Engineer: The target is a DUF3465 domain-containing protein from Pseudomonadota.

Target sequence: MKLLGVFTLCLIASGTARADEAALCRANAGSYLTGKVTKGPTFAPGQARDGVELSHTHLTLLSDQDGQSYDVAIDNVFATGYDAAGESVPAPLLAIRTGDRLELCGRLYAQGGLGIDWVHTNCGETPRAAQPNGWLKVLAPDGTPGPNLEDSPEYCRLWQ

Starting binder sequence: MRQLPLEEFKAVLRELYRQLLAAVAANDEDAADAVFMETAVHFTFADPNLADPEAKELTLRIYDTYNEFAERQGHDDDGHGR

A model of the two together, with the target as the first chain:
């Protein structure tokens, strides 16, 4: 009678991938937030800077970390294809729907309610807690992070 | 990061808040950043002590105080609309 050989080591890395992403966020001076979208995307206008409107998209995220709802304040200028007149939610952000899961690296705040901002590239500057090198990623159903939707360098010149 | 009993956790947050106020009074950005990042570590790892109302209030007070200081230093001029 032949004994069974062990041919497969299957390592499910969901929890490991999340821990790796949180460590990466900390190395970029950010605060790590994950959760489910419960509201949005909603457009908000902004002030102009050198002829570019600094408009925003807002989402509400139910946080995995503490079970609270957070406002996600997203700078539209860092989304690919942002039109400088800035009158609508950029297409990459508009694709986000209620029920989607997000992974964020940014700056936490509590003024006027719980929130996170700076969920975008810091344009290659040295990260600081006030200006982290952040991101906004949609998670696949298996927890795999998608691309950073807030990494466009096109308007980084506004902060030089 | 090791989980602390709730009352020890709250004592850590009160000490972090005192350190933040001292950093702000000294205009010490590096010290203020360190307090903010230490506070955020507990959040990143879903610390169950954050369910306590006083621990949450201390955490939020640290966030607000830090962000007011950072704005005063000019770090908040990217046009964020909250």
């Amino acid at each position: 009678m032949k004994l069974l050989g062990v041919f497969t080591l299957c390592l499910i890395a969901s929890g490991t991938a999340r821990a790796d992403e949180a460590a990466l966020c900390r190395a970029n001076a950010g605060s790590y937030l994950t959760g489910k979208v419960t509201k949005g995307p909603t457009f908000a206008p902004g002030q102009a800077r050198d002829g570019v409107e600094l408009s925003h998209t807002h989402l509400t995220l139910l946080s995995d970390q503490d079970g609270q709802s957070y406002d996600v304040a997203i700078d539209n200028v860092f989304a690919t294809g942002y039109d400088a007149a800035g009158e609508s939610v950029p297409a990459p952000l508009l694709a986000i729907r209620t029920g989607d899961r997000l992974e964020l690296c940014g700056r936490l705040y509590a003024q006027g309610g719980l929130g996170i901002d700076w969920v975008h590239t810091n344009c290659g500057e040295t990260p600081r807690a006030a200006q982290p090198n952040g991101w906004l990623k949609v998670l696949a159903p298996d927890g795999t992070p998608g691309p950073n939707l807030e990494d466009s360098p096109e308007y980084c010149r506004l902060w030089q | 990061m090791r989980q602390l009993p709730l009352e020890e956790f709250k004592a850590v947050l009160r000490e972090l808040y005192r350190q933040l106020l001292a950093a702000v009074a000294a205009n010490d950005e590096d010290a203020a950043d360190a307090v903010f990042m230490e506070t955020a570590v507990h959040f990143t790892f879903a610390d169950p002590n954050l369910a306590d109302p006083e621990a949450k209030e201390l955490t939020l007070r640290i966030y607000d105080t830090y962000n007011e200081f950072a704005e005063r230093q000019g770090h908040d001029d990217d046009g964020h609309g909250r």

Analyst: None of these binders has been made or tested; their structures and binding effects are all predictions.

Engineer: The first round changes A to Q at position 40, in the binder's second helix. What happens?

Analyst: It is predicted to improve binding and becomes the baseline. Alanine only grazes the target's S31, whereas glutamine rests against it and forms a hydrogen bond. The longer, polar side chain probably helps by reaching that serine.

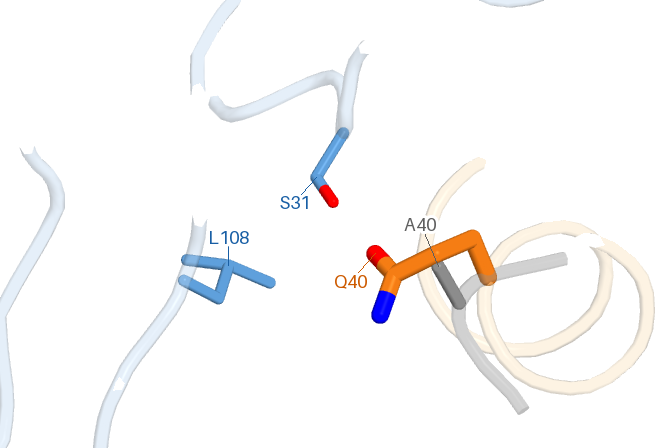
A to Q at position 40, with the old side chain gray, the new one orange, and target residues S31 and L108 blue. Only one of the repeated predictions is pictured each time, with dashes for its possible hydrogen bonds; the discussion ignores those that don't recur across predictions.

Engineer: What about E to M at position 38, in the same helix?

Analyst: That underperforms in silico, so E38 stays. Glutamate lies at the edge of the target's R26, while methionine finds no lasting partner. Removing a negative charge near that arginine may be the cost.

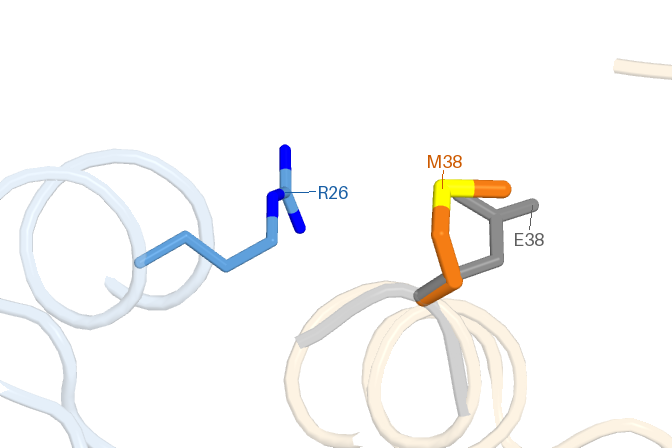
E to M at position 38, beside target R26.

Engineer: And E to T at position 29, in the second helix, with D to A at position 64, in the third?

Analyst: The calculation favors the pair, and both carry forward. Threonine gives up a salt bridge to target R128, and alanine gives up hydrogen bonds to the backbone of target A110 and Q111. Elsewhere, binder F36 gains contact with target R107, and binder N67 with target Y109. Burying aspartate's charge may have cost more than its bonds repaid, but neither edit is isolated.

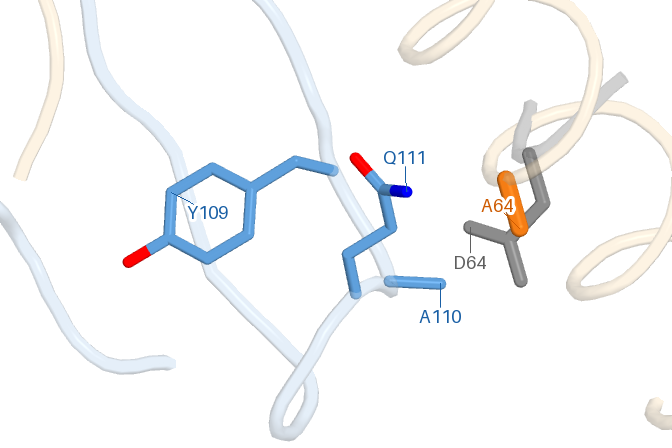
D to A at position 64, near target Y109, A110 and Q111.

Engineer: How does F to L at position 43, in the second helix, fare?

Analyst: It is computed to be strongly unfavorable, and the baseline stands. Phenylalanine sits against target L33, Q65, D66, Y70 and L108. The leucine variant cannot be placed reliably on the target, so blaming the loss of that broad aromatic contact is only a guess.

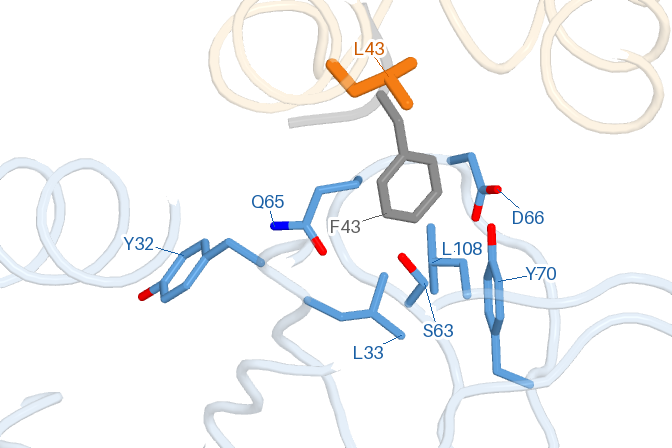
F to L at position 43, among target L33, Q65, D66, Y70 and L108.

Engineer: Next is T back to E at position 29, with Y to I at position 63, in the third helix.

Analyst: Together they are predicted to boost binding, and both join the baseline. Glutamate restores the salt bridge to target R128. Where tyrosine touched target L108, isoleucine lies along L108, Y109 and A110. Charge pairing, a closer hydrophobic fit or both could be responsible.

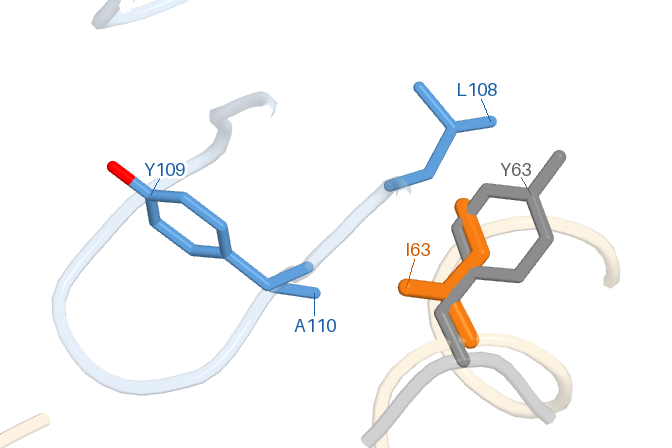
Y to I at position 63, alongside target L108, Y109 and A110.

Engineer: What does F to L at position 43 do on this baseline?

Analyst: Here it outperforms in silico and is kept. Leucine only skims target Q65, D66 and L108, but binder F36 now meets L108, and binder D47 gains a backbone hydrogen bond to Q65 and contact with D66. The smaller residue may let its neighbors settle closer. Since only positions 29 and 63 have changed since its earlier round, this edit's effect appears to depend on context.

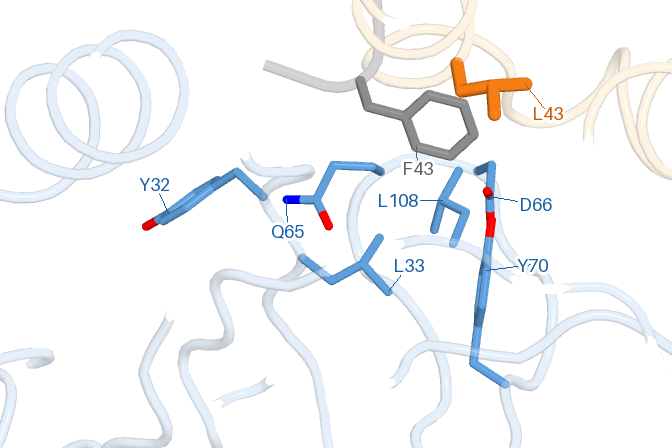
F to L at position 43, with target Y32, L33, Q65, D66, Y70 and L108.

Engineer: And K to Y at position 56, in the third helix?

Analyst: Predicted binding is essentially unchanged, so K56 remains. Tyrosine still touches target Q68 and L114 but lacks lysine's hydrogen bond to Q68. Contacts appear at binder T44, F45 and L50 and disappear at F36 and D47, perhaps balancing out.

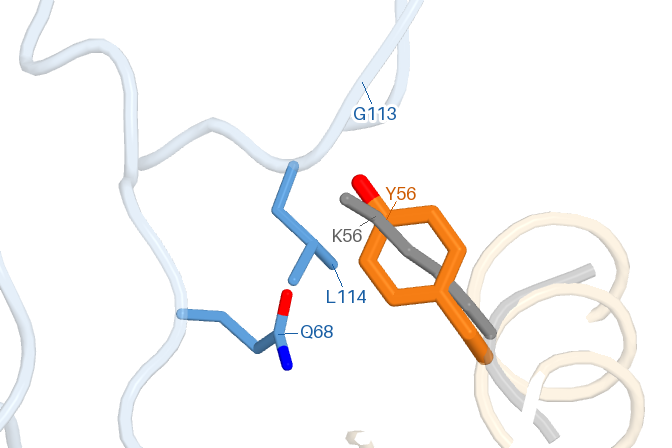
K to Y at position 56, near target Q68, G113 and L114.

Engineer: This round has two loop edits, D to N at position 47 and H to Y at position 80.

Analyst: The calculation is indifferent, and neither is kept. Asparagine preserves the backbone bond to target Q65 and the contact with D66. Position 80 trades target Y109 and D117, including a hydrogen bond to D117, for target H56 and A73. The binder's tail may have several comparable resting places.

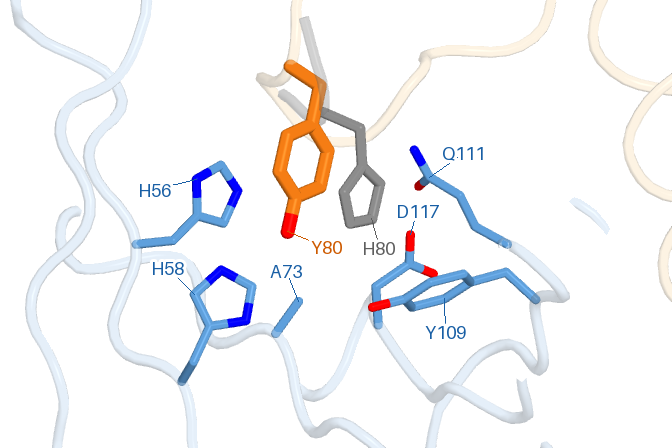
H to Y at position 80, among target H56, A73, Y109 and D117.

Engineer: What about L to P at position 43, with L to F at position 50, in the following loop?

Analyst: They are predicted to impair binding severely and are dropped. Proline makes no sustained contact, phenylalanine keeps target D66 but loses Q68, and binder D47 loses its backbone bond to target Q65. Proline lacks the backbone NH that helices use for hydrogen bonding and could distort this one, though the bulkier F50 may also contribute.

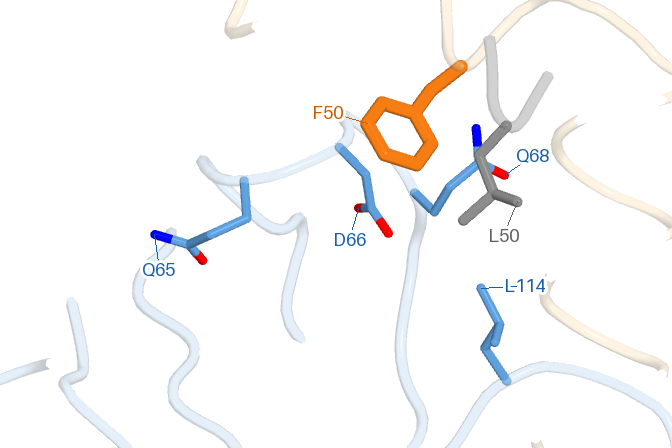
L to F at position 50, near target Q65, D66, Q68 and L114.

Engineer: How about A to V at position 64?

Analyst: It is heavily disfavored by the calculation, so alanine stays. Valine presses on target A110, which alanine hardly reaches. Binder F36 and D47 lose contacts, but those also vanish with tyrosine at position 56, without a net penalty. More plausibly, a branched side chain crowds this spot or suits the helix less well.

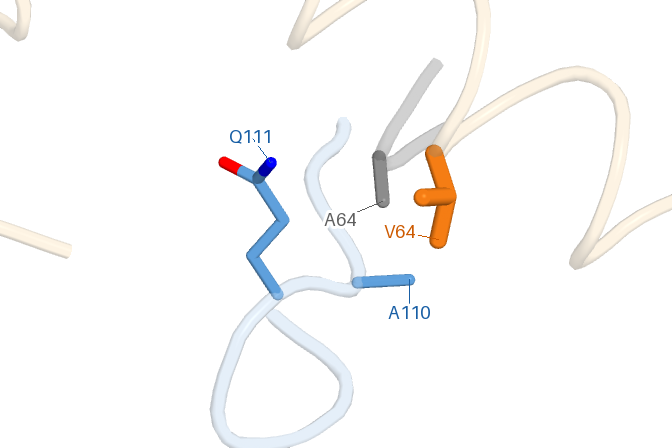
A to V at position 64, beside target A110 and Q111.

Engineer: Next come D to E at position 47 and N to F at position 67, in the third helix.

Analyst: That variant underperforms by a wide margin in silico and is set aside. Glutamate holds the backbone bond to target Q65 but leaves D66 and G67. Phenylalanine rests on target R107 and Y109, yet cannot replace asparagine's hydrogen bonds to the backbone of target L108 and A110. Leaving those polar groups unpaired is a likely cost, though the edits are not separated.

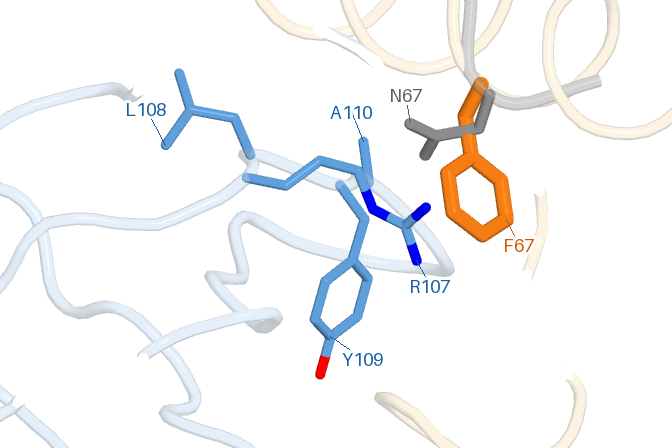
N to F at position 67, alongside target R107, L108, Y109 and A110.

Engineer: And D to P at position 76, in the tail?

Analyst: It is computed to be neutral, and D76 stays. Proline loses a salt bridge to target R49 and a hydrogen bond to W159. It keeps the backbone bond to target R107 and contact with W118, and adds Q131. The aspartate's own bonds therefore seem dispensable.

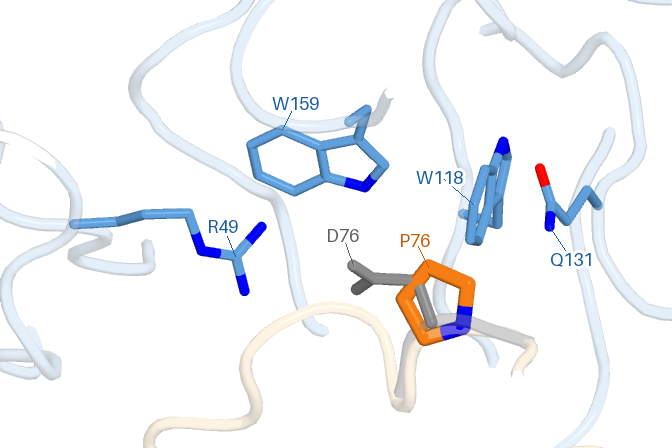
D to P at position 76, among target R49, W118, Q131 and W159.

Engineer: What if D to P at position 76 comes with D to S at position 77?

Analyst: Predicted binding again holds level, so the baseline is unchanged. Proline makes the same trade as before. Aspartate at position 77 only brushes target R107 and D117, and serine only R107, suggesting that little is at stake there.

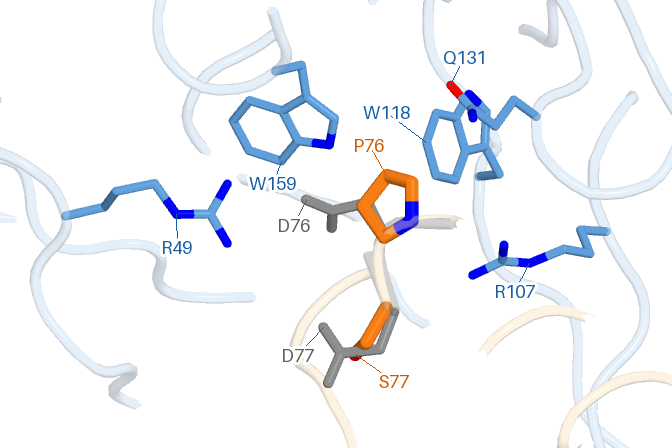
D to P at position 76 and D to S at position 77, with target R49, R107, W118, Q131 and W159.

Engineer: Now take Q back to A at position 40, with D to G at position 47.

Analyst: This combination is computed to be favorable and becomes the baseline. Alanine touches target S31 without the hydrogen bond. Glycine sheds contact with target D66 and G67 but keeps the backbone bond to Q65, and binder L50 gains one to target Q68. Glycine's flexibility may help the loop lie against the target. Glutamine was favored at position 40 earlier, which hints at glycine as the cause, but that was in a different background.

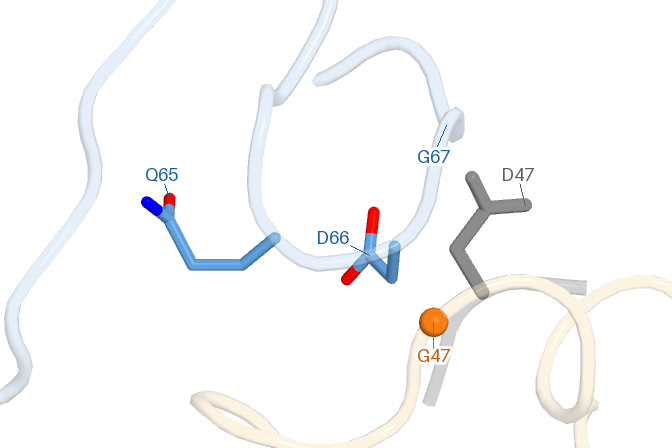
D to G at position 47, beside target Q65, D66 and G67.

Engineer: What about K to L at position 56, with H to Y at position 75, in the tail?

Analyst: The variant ties with the baseline in silico and is not adopted. Leucine exchanges the hydrogen bond to target Q68 for hydrophobic contact with L114. Tyrosine stays on target A130 and hydrogen-bonds to R128 in place of Q131. These may be even trades, or the edits may offset each other.

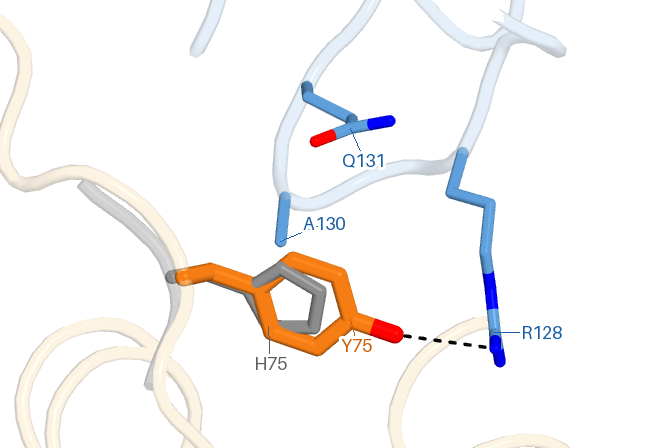
H to Y at position 75, near target R128, A130 and Q131.

Engineer: And N to A at loop position 49, with A to S at position 64?

Analyst: The calculation shows no real preference, so neither carries forward. Position 49 has no persistent partner either way, and serine, like alanine, just grazes target A110. Binder L50 loses its backbone bond to target Q68 without an evident net cost. Set beside valine, serine suggests that position 64 needs a small residue.

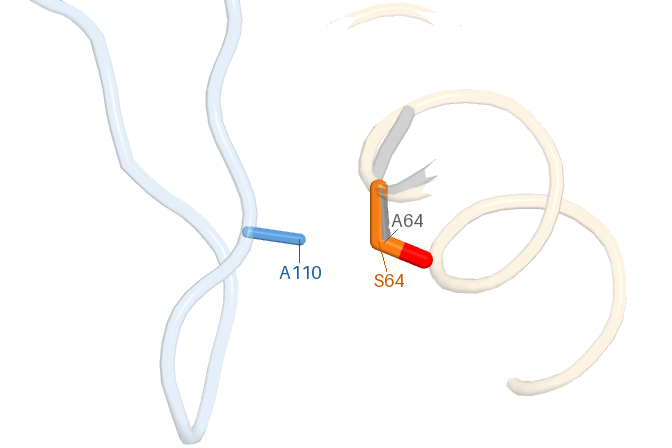
A to S at position 64, beside target A110.

Engineer: How do G to H at position 47 and L to N at position 50 fare?

Analyst: They are predicted to diminish binding, and the baseline holds. Histidine keeps the backbone bond to target Q65 and adds contact with D66 and G67. Asparagine hydrogen-bonds to target D66 and keeps the backbone bond to Q68, but no longer rests against it. Losing leucine's nonpolar surface or glycine's freedom may outweigh the additions.

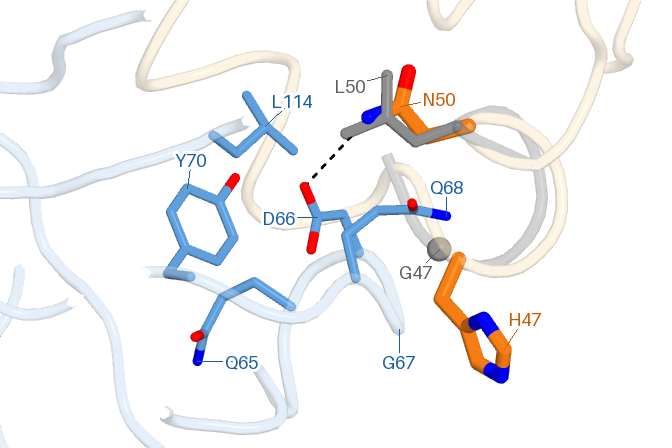
G to H at position 47 and L to N at position 50, near target Q65, D66, G67 and Q68.

Engineer: And G to I at position 47, with L to Y at position 50?

Analyst: The calculation strongly disfavors them, and both are dropped. Isoleucine touches target Q65 and D66, and tyrosine touches D66, but the backbone bonds to target Q65 and Q68 are gone. A branched residue and a large ring may force the loop out of shape, though their shares are unknown.

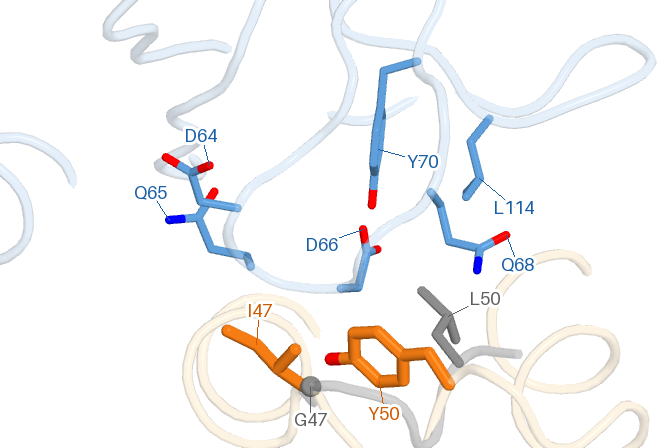
G to I at position 47 and L to Y at position 50, near target Q65, D66, Q68 and Y70.

Engineer: Which design comes out best overall?

Analyst: The baseline from the round that brings in G47. It far outperforms the start in silico, and its interface is predicted with confidence. Its net edits are F to L at position 43, D to G at position 47, Y to I at position 63 and D to A at position 64.

Final binder sequence: MRQLPLEEFKAVLRELYRQLLAAVAANDEDAADAVFMETAVHLTFAGPNLADPEAKELTLRIIATYNEFAERQGHDDDGHGR

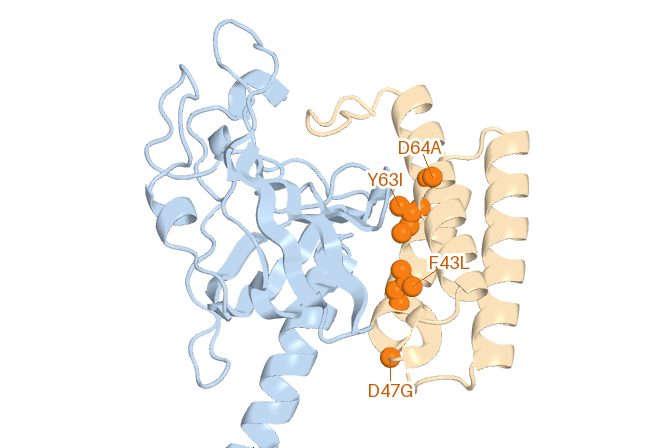
The final complex, with the target pale blue, the binder pale orange and side chains that differ from the start as orange spheres.

Engineer: So what does this target want from a binder?

Analyst: The predictions favor a design with acidic residues at binder positions 29, 30 and 33 around target R128, and hydrophobic ones at 36, 60 and 63 along the target stretch from L108 to L114. Binder M37 and Y66 cover target A129, while N67 offers a polar amide to the target's backbone. Of these positions, only 29, 63 and 67 are varied, and never alone, so that advice rests largely on modelled contacts.

They also favor a small residue at position 64, and a loop with glycine at 47 and leucine at 50 whose backbone bonds to target Q65 and Q68. Leucine is preferred at 43 with binder E29 and I63 in place, but strongly disfavored in the earlier background. Glutamate is preferred to methionine at 38, while positions 56, 75, 76, 77 and 80 appear tolerant of the edits tried.

The predictions argue against valine at 64 and, on the evidence of paired edits, against proline at 43, phenylalanine at 67, histidine or isoleucine at 47, and an aromatic residue or asparagine at 50.